Edits to a minibinder against ribonuclease P protein

The target was the ribonuclease P protein component from Xanthomonadaceae.

Target sequence: MTPSAPARFPKTARVRLPAQYRRVFENARRVHHPAFTLHVAPPAETDAGATLGLAVSRKVDPHAVGRNRIKRVLRDAFRRHRALMAARALVVVAKPAAGKLDNAALASAFLDTLRRAGALPRPDATGTMRGDSLPQHPGPRDRPDMSTPE

Starting binder sequence: GSEESMEELKDVFIRTIKRMQRKGIDVGIDKKPDEMSAKEAYAVMKRLMDEKPIEAAKEMDAVLNGDDGDDDQ

This is the structural model for those sequences.
Amino acid sequence: MTPSAPARFPKTARVRLPAQYRRVFENARRVHHPAFTLHVAPPAETDAGATLGLAVSRKVDPHAVGRNRIKRVLRDAFRRHRALMAARALVVVAKPAAGKLDNAALASAFLDTLRRAGALPRPDATGTMRGDSLPQHPGPRDRPDMSTPE
Amino acid sequence: GSEESMEELKDVFIRTIKRMQRKGIDVGIDKKPDEMSAKEAYAVMKRLMDEKPIEAAKEMDAVLNGDDGDDDQ
Repeated sequence: MTPSAPARFPKTARVRLPAQYRRVFENARRVHHPAFTLHVAPPAETDAGATLGLAVSRKVDPHAVGRNRIKRVLRDAFRRHRALMAARALVVVAKPAAGKLDNAALASAFLDTLRRAGALPRPDATGTMRGDSLPQHPGPRDRPDMSTPE
Repeated sequence: GSEESMEELKDVFIRTIKRMQRKGIDVGIDKKPDEMSAKEAYAVMKRLMDEKPIEAAKEMDAVLNGDDGDDDQ
């Protein structure tokens, strides 16, 4: 998978509206990983792209420097992949196990959680970046490319 | 389920409520935020989102999208 060129982390990439928070608190689907629980709000027309909020409690790391390391790693991974993601409000709650992971393991665990949630597509296993000219079989209307990632 | 979600988000709720108190916003509780259970913190946070949605969302945004300060006490 090749993430899009990183964009700045705009305010619209953050979970920040009262309605977004209410949807997360009241109606989110939860997706579990040993290092994180991902809360995925139901879709709303006002979601212009994926948005992220991060909760890292003192049970994960009693010191702010350690908690901020985890937040920075996850924000960076999110920013790098946001253009490929489903337009949903997401809140990630770190579990104590996340505090034991180095930066690469944190990013991998986060991306795996997003993929298991269906929020991030699975990369093309062959890396087919070539300009393959295989015929397209579009629907009768302007439908999206129906290639299904595995 | 939802009780497990309340426990996972308890820290977010308590920190949001504390931030609102520090800004002088009446949060309508009769105990310290750190003394609340997850269920209590969720109920307070839900009420604040109903009654003071702009203020509550602003402070929760700071908790979820800001860096932590040195607050391990």

All structures and outcomes below came from computational prediction, not measurement, and real binding may differ.

The first step, A43K, left the ranking essentially unchanged, and the starting design remained the baseline. Neither alanine nor lysine at this position in the binder's second helix made lasting contact with the target, so the added charge apparently had nothing to act on.

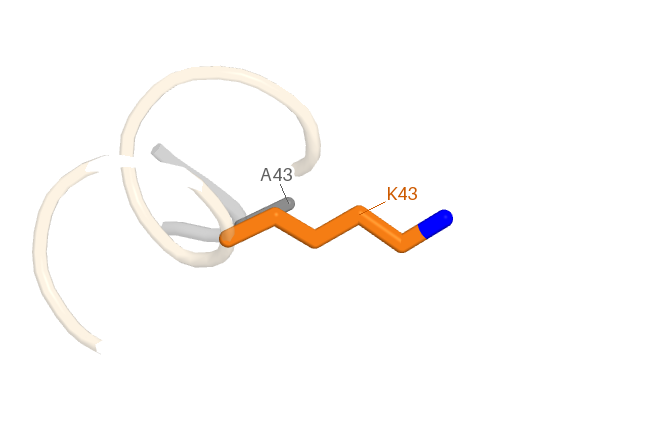
A43K is shown with no target residue near enough to draw; close-ups colour the old side chain gray, the new one orange and target residues blue. In every panel, a dashed line is a polar contact in that particular model; the text follows the consensus of the predictions, so the two can differ.

F13I ranked lower and was not kept. Both side chains, in the binder's first helix, lay against the target's Phe25, but the smaller, branched isoleucine may have covered that ring less well. A distant salt bridge from binder Asp67 to target Arg75 also disappeared.

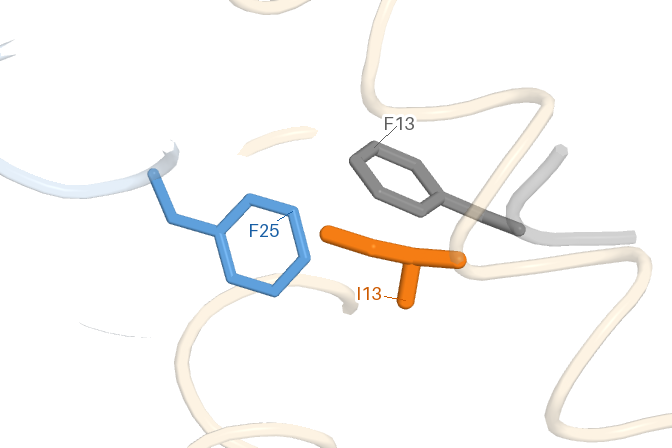
F13I is shown with the target's Phe25.

With M49G, the modelled interface deteriorated. Methionine in the second helix had rested on the target's Tyr21, whereas glycine only grazed Pro18. The binder shifted, and its Ala57 and Met60 lost hydrophobic contacts too, suggesting that a side chain at position 49 helped seat the neighbouring helix. The edit was dropped.

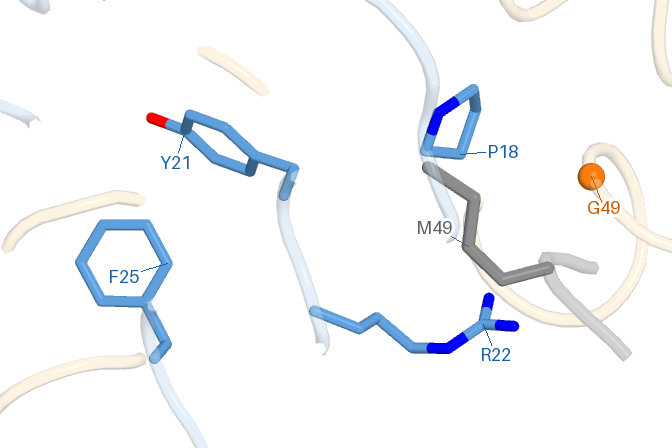
M49G is shown with the target's Pro18, Tyr21, Arg22 and Phe25.

L64W was disfavored by the calculation and discarded. Leucine in the third helix had nestled among the target's Tyr21, Gly53, Leu54, Ala55 and Val91, with a backbone-to-backbone hydrogen bond to Leu54. Tryptophan reached the same residues and hydrogen-bonded to Tyr21 but lost the backbone bond, perhaps because its bulk displaced the main chain.

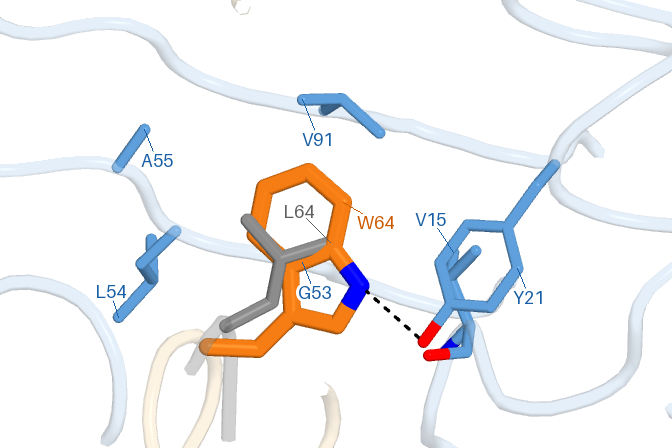
L64W is shown with the target's Val15, Tyr21, Gly53, Leu54, Ala55 and Val91.

G1Q/S5M/E55Q/D67P ranked level with the baseline and was not adopted. The binder's Gln1 brushed target Phe25 and Glu26, and its Met5 traded serine's hydrogen bond to target Arg30 for packing against Phe25 and Arg30. Position 55 stayed out of contact, while proline at 67 gave up salt bridges to the target's Arg72 and Arg75. Gains and losses may have cancelled.

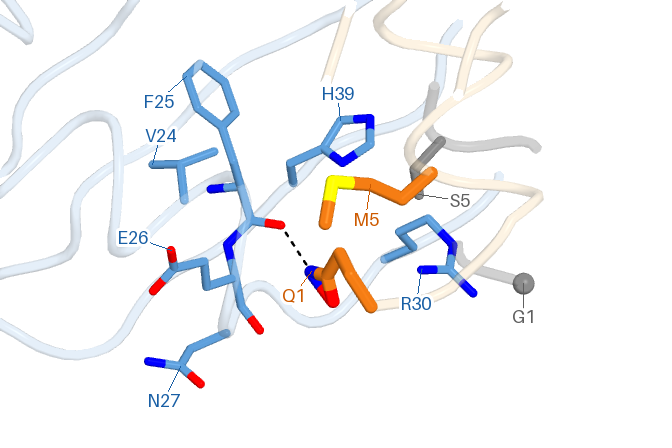
S5M and G1Q are shown with target residues including Phe25, Glu26 and Arg30.

Computed binding went down sharply with E8M, which was rejected. Glutamate in the first helix had hydrogen-bonded to Thr37 and His39 on a target strand. Methionine could not reproduce that polar pairing, and the binder could no longer be placed reliably, suggesting that these bonds anchored it.

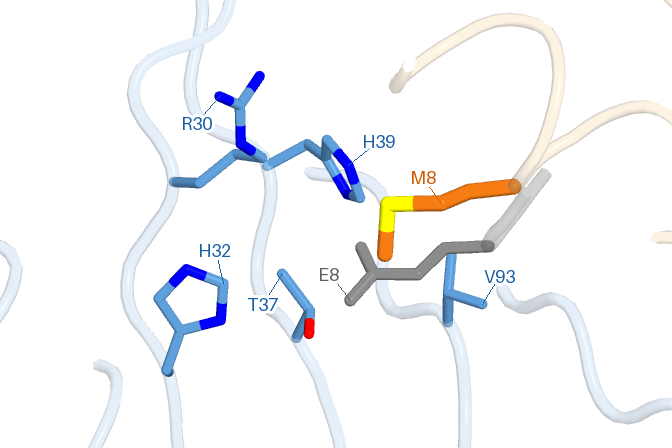
E8M is shown with the target's Arg30, His32, Thr37, His39 and Val93.

N65W was computed to be unfavorable and was set aside. Asparagine at the end of the third helix had hydrogen-bonded to the backbone of target Val15. Tryptophan added contact with the target's Phe9, Leu52 and Arg75 but lost that bond, so a small, well-placed polar group seemed to be worth more than extra buried surface.

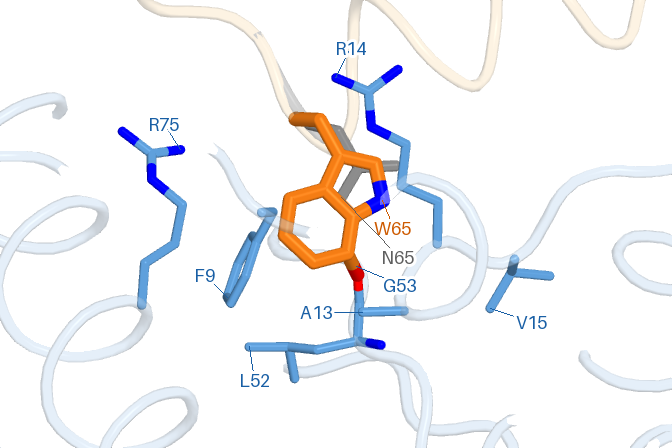
N65W is shown with target residues including Phe9, Arg14, Val15, Leu52 and Arg75.

D50T made no appreciable difference, and the baseline stood. In the second helix, aspartate's salt bridge to the target's Arg22 became a hydrogen bond from threonine, implying that the negative charge was dispensable.

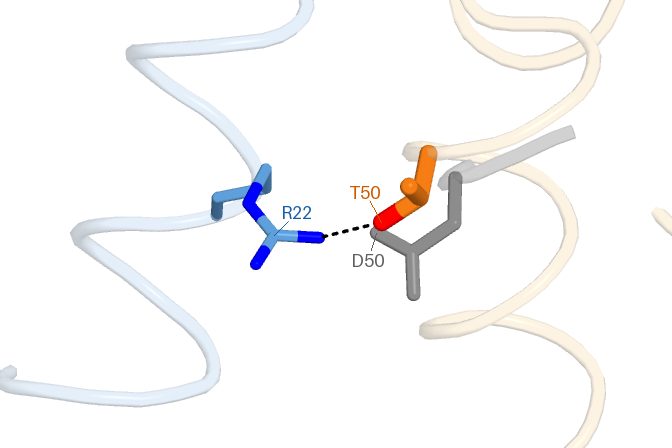
D50T is shown with the target's Arg22.

With L9F, the modelled interface improved, and this design became the baseline. Leucine in the first helix had contacted the target's Phe25, His39 and Val93. Phenylalanine kept these and reached Val91, while the binder's Met49 gained contact with Phe25. The larger ring probably filled the largely hydrophobic space between the target's helix and strands more completely.

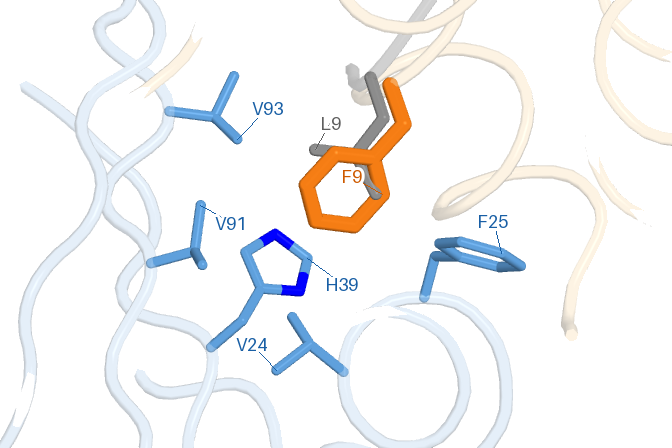
L9F is shown with the target's Val24, Phe25, His39, Val91 and Val93.

E8W ranked far lower and was not retained. As with methionine, replacing the glutamate that bonded to target Thr37 and His39 left the binder without a dependable placement. Two differently shaped hydrophobic replacements thus pointed to a need for the carboxylate.

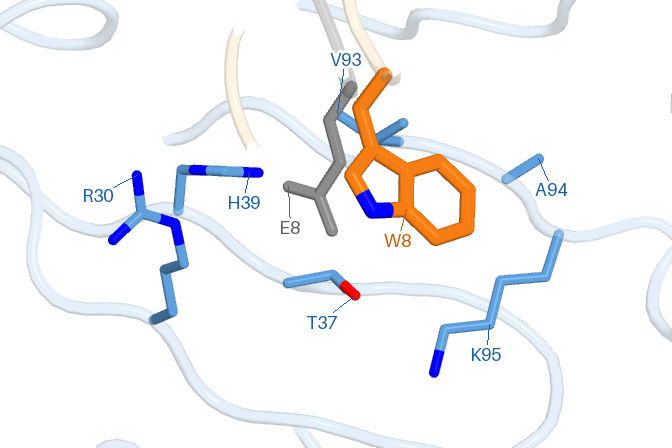
E8W is shown with target residues including Arg30, Thr37, His39 and Val93.

M49L was neutral in the calculation and was not carried forward at this step. Leucine preserved methionine's contacts with the target's Pro18 and Phe25, lost the one with Tyr21 and added a hydrogen bond from its backbone to Arg22. Unlike glycine, it apparently supplied enough hydrophobic bulk.

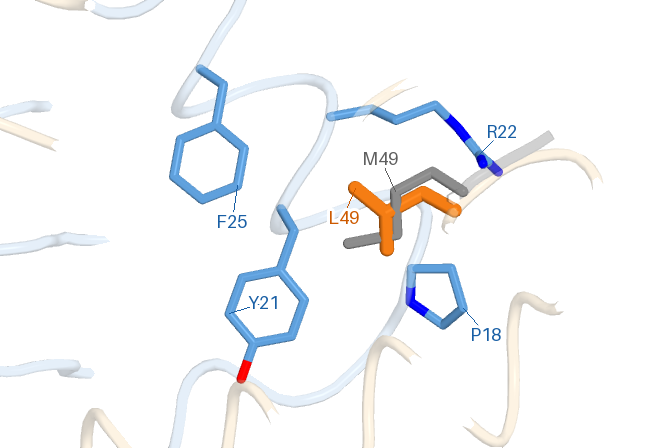
M49L is shown with the target's Pro18, Tyr21, Arg22 and Phe25.

S5M/D30S/M49L/D50K ranked higher, and all four edits entered the baseline. The binder's Met5 settled against target Phe25, which serine had only skimmed, and its Leu49 covered Pro18, Tyr21 and Phe25 while hydrogen-bonding through its backbone to Arg22. Position 30 remained away from the target, and lysine at 50 gave up the Arg22 salt bridge. Elsewhere, binder Asp61 gained a salt bridge to target Arg14. Fuller burial of Phe25 was a plausible cause, but no single edit could be credited, and M49L alone had been neutral.

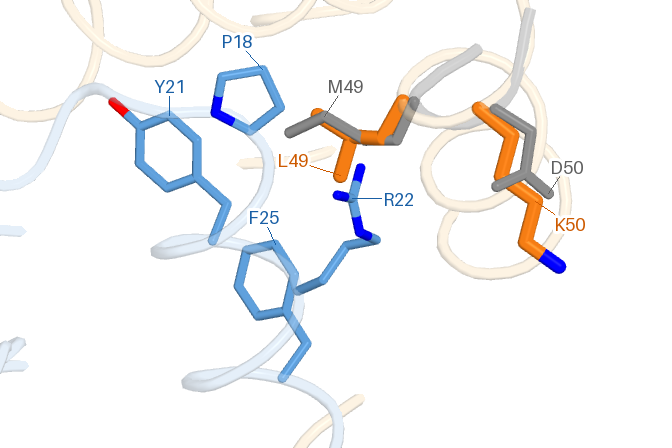
M49L and D50K are shown with the target's Pro18, Tyr21, Arg22 and Phe25.

Computed binding went down with E4L/D11H/A57D/D61N, so the baseline was unchanged. The edits at binder positions 4 and 61 removed salt bridges to the target's Arg30 and Arg14, although Asn61 hydrogen-bonded to Tyr21. Histidine at 11 added contact with target Ala55, while aspartate at 57 put a charge against target Pro18 and lost alanine's contact with Tyr21. Lost charge pairing and poorer hydrophobic packing could both have contributed.

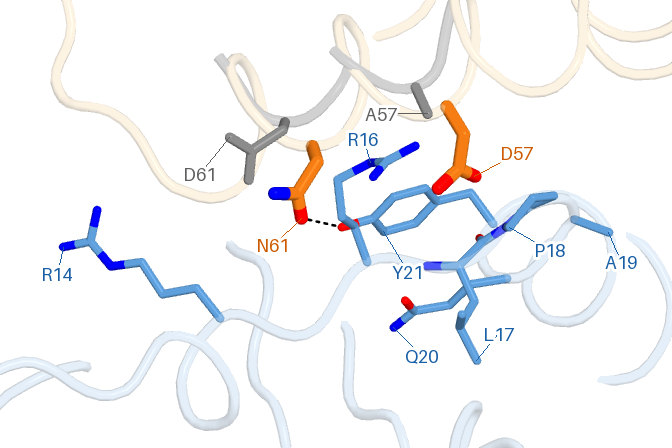
D61N and A57D are shown with target residues including Arg14, Arg16, Pro18 and Tyr21.

E8D/F13Y/L64N was strongly disfavored and was not kept. The shorter aspartate at binder position 8 still bonded to target His39 and formed a salt bridge with Arg30, but no longer reached Thr37. Tyrosine at 13 stayed against target Phe25. Asparagine at 64 lost leucine's contacts with the target's Tyr21 and Ala55 and the backbone bond to Leu54. Two sensitive positions had changed together, so the loss could not be apportioned.

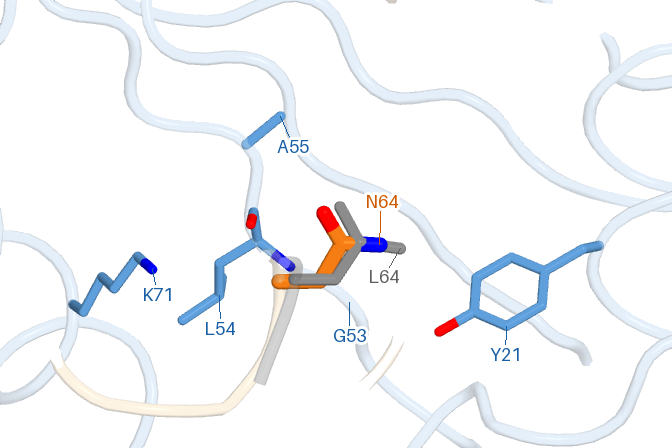
L64N is shown with the target's Tyr21, Gly53, Leu54, Ala55 and Lys71.

G1Q/D67P/D68E was favored by the calculation and became the baseline. The binder's Gln1 lay against target Phe25 and Glu26 and hydrogen-bonded to the backbone of both, where glycine had bonded only to Phe25. In the C-terminal tail, proline at 67 gave up a salt bridge to target Arg75. Glutamate at 68 kept aspartate's salt bridges to the target's Arg67 and Lys71 and extended its packing to Asn68 and Lys71. The longer acid may have fitted this basic helix better, but it was never tested alone, and the other two edits had been part of a neutral set only on an earlier baseline.

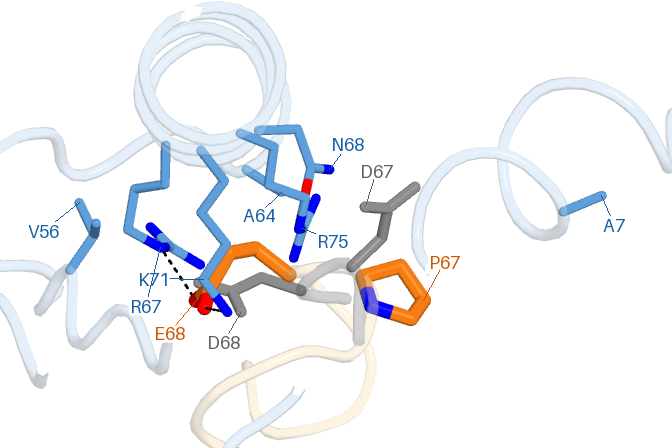
D68E and D67P are shown with target residues including Ala64, Arg67, Asn68, Lys71 and Arg75.

V63E ranked lower and was dropped. Both residues, in the third helix, engaged the target only through a hydrogen bond from their backbone to Lys71, so the local contacts did not explain the result. The neighbouring Leu64 of the binder did lose its backbone bond to target Leu54, possibly reflecting a disturbed helix.

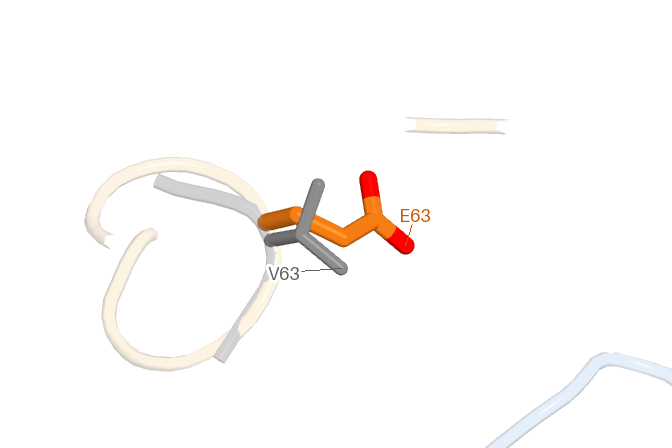
V63E is shown with no target residue near enough to draw.

With D11A/E68Q/G69A, the modelled interface deteriorated greatly, and the edits were rejected. Alanine at binder position 11 kept only a faint contact with target Ser57. Glutamine at 68 formed hydrogen bonds with the target's Lys71 and the Val56 backbone but lost the salt bridges to Arg67 and Lys71, while the backbone of Ala69 bonded to Arg67. Removing two acids near a basic surface was a likely cause, though losing glycine's flexibility may also have mattered.

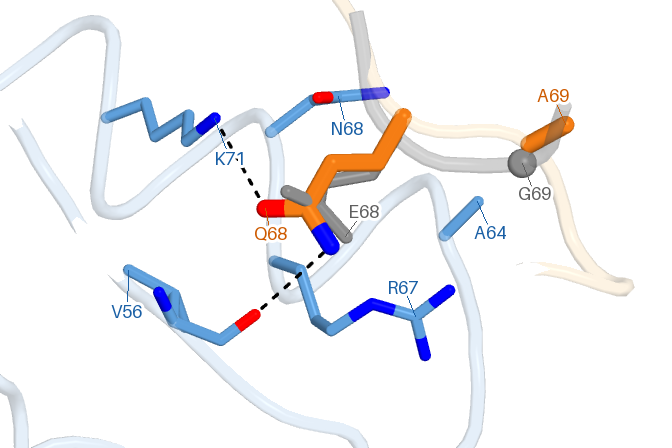
E68Q and G69A are shown with the target's Val56, Ala64, Arg67, Asn68 and Lys71.

The best design overall carried G1Q/S5M/L9F/D30S/M49L/D50K/D67P/D68E. It ranked far higher than the start, and its interface was predicted with confidence.

Final binder sequence: QSEEMMEEFKDVFIRTIKRMQRKGIDVGISKKPDEMSAKEAYAVMKRLLKEKPIEAAKEMDAVLNGPEGDDDQ

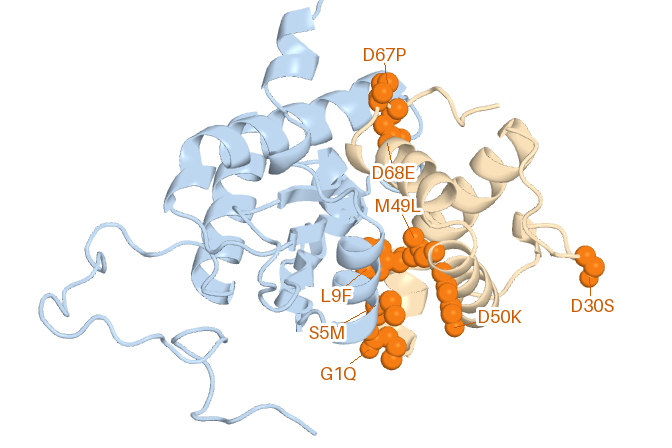
The final complex is shown with the target in pale blue, the binder in pale orange and the side chains that differ from the start as orange spheres.

The predictions favored a binder that covered the target's Pro18, Tyr21 and Phe25 and the adjacent Val91 and Val93 with hydrophobic side chains. On the binder, that meant phenylalanine at 9 and 13, methionine or leucine at 49, and leucine at 64 with its backbone bonded to target Leu54, supported by Met5, Ala57 and Met60. They also favored specific polar partners: glutamate at 8 for target Thr37 and His39, and asparagine at 65 for the Val15 backbone. Evidence from combined edits alone suggested keeping acids at 4, 61 and 68, facing the target's Arg30, Arg14 and the Arg67 and Lys71 pair, respectively, whereas those at 50 and 67 appeared expendable. The calculations argued above all against hydrophobic replacements at 8, and also against isoleucine at 13, glycine at 49, glutamate at 63 and tryptophan at 64 or 65.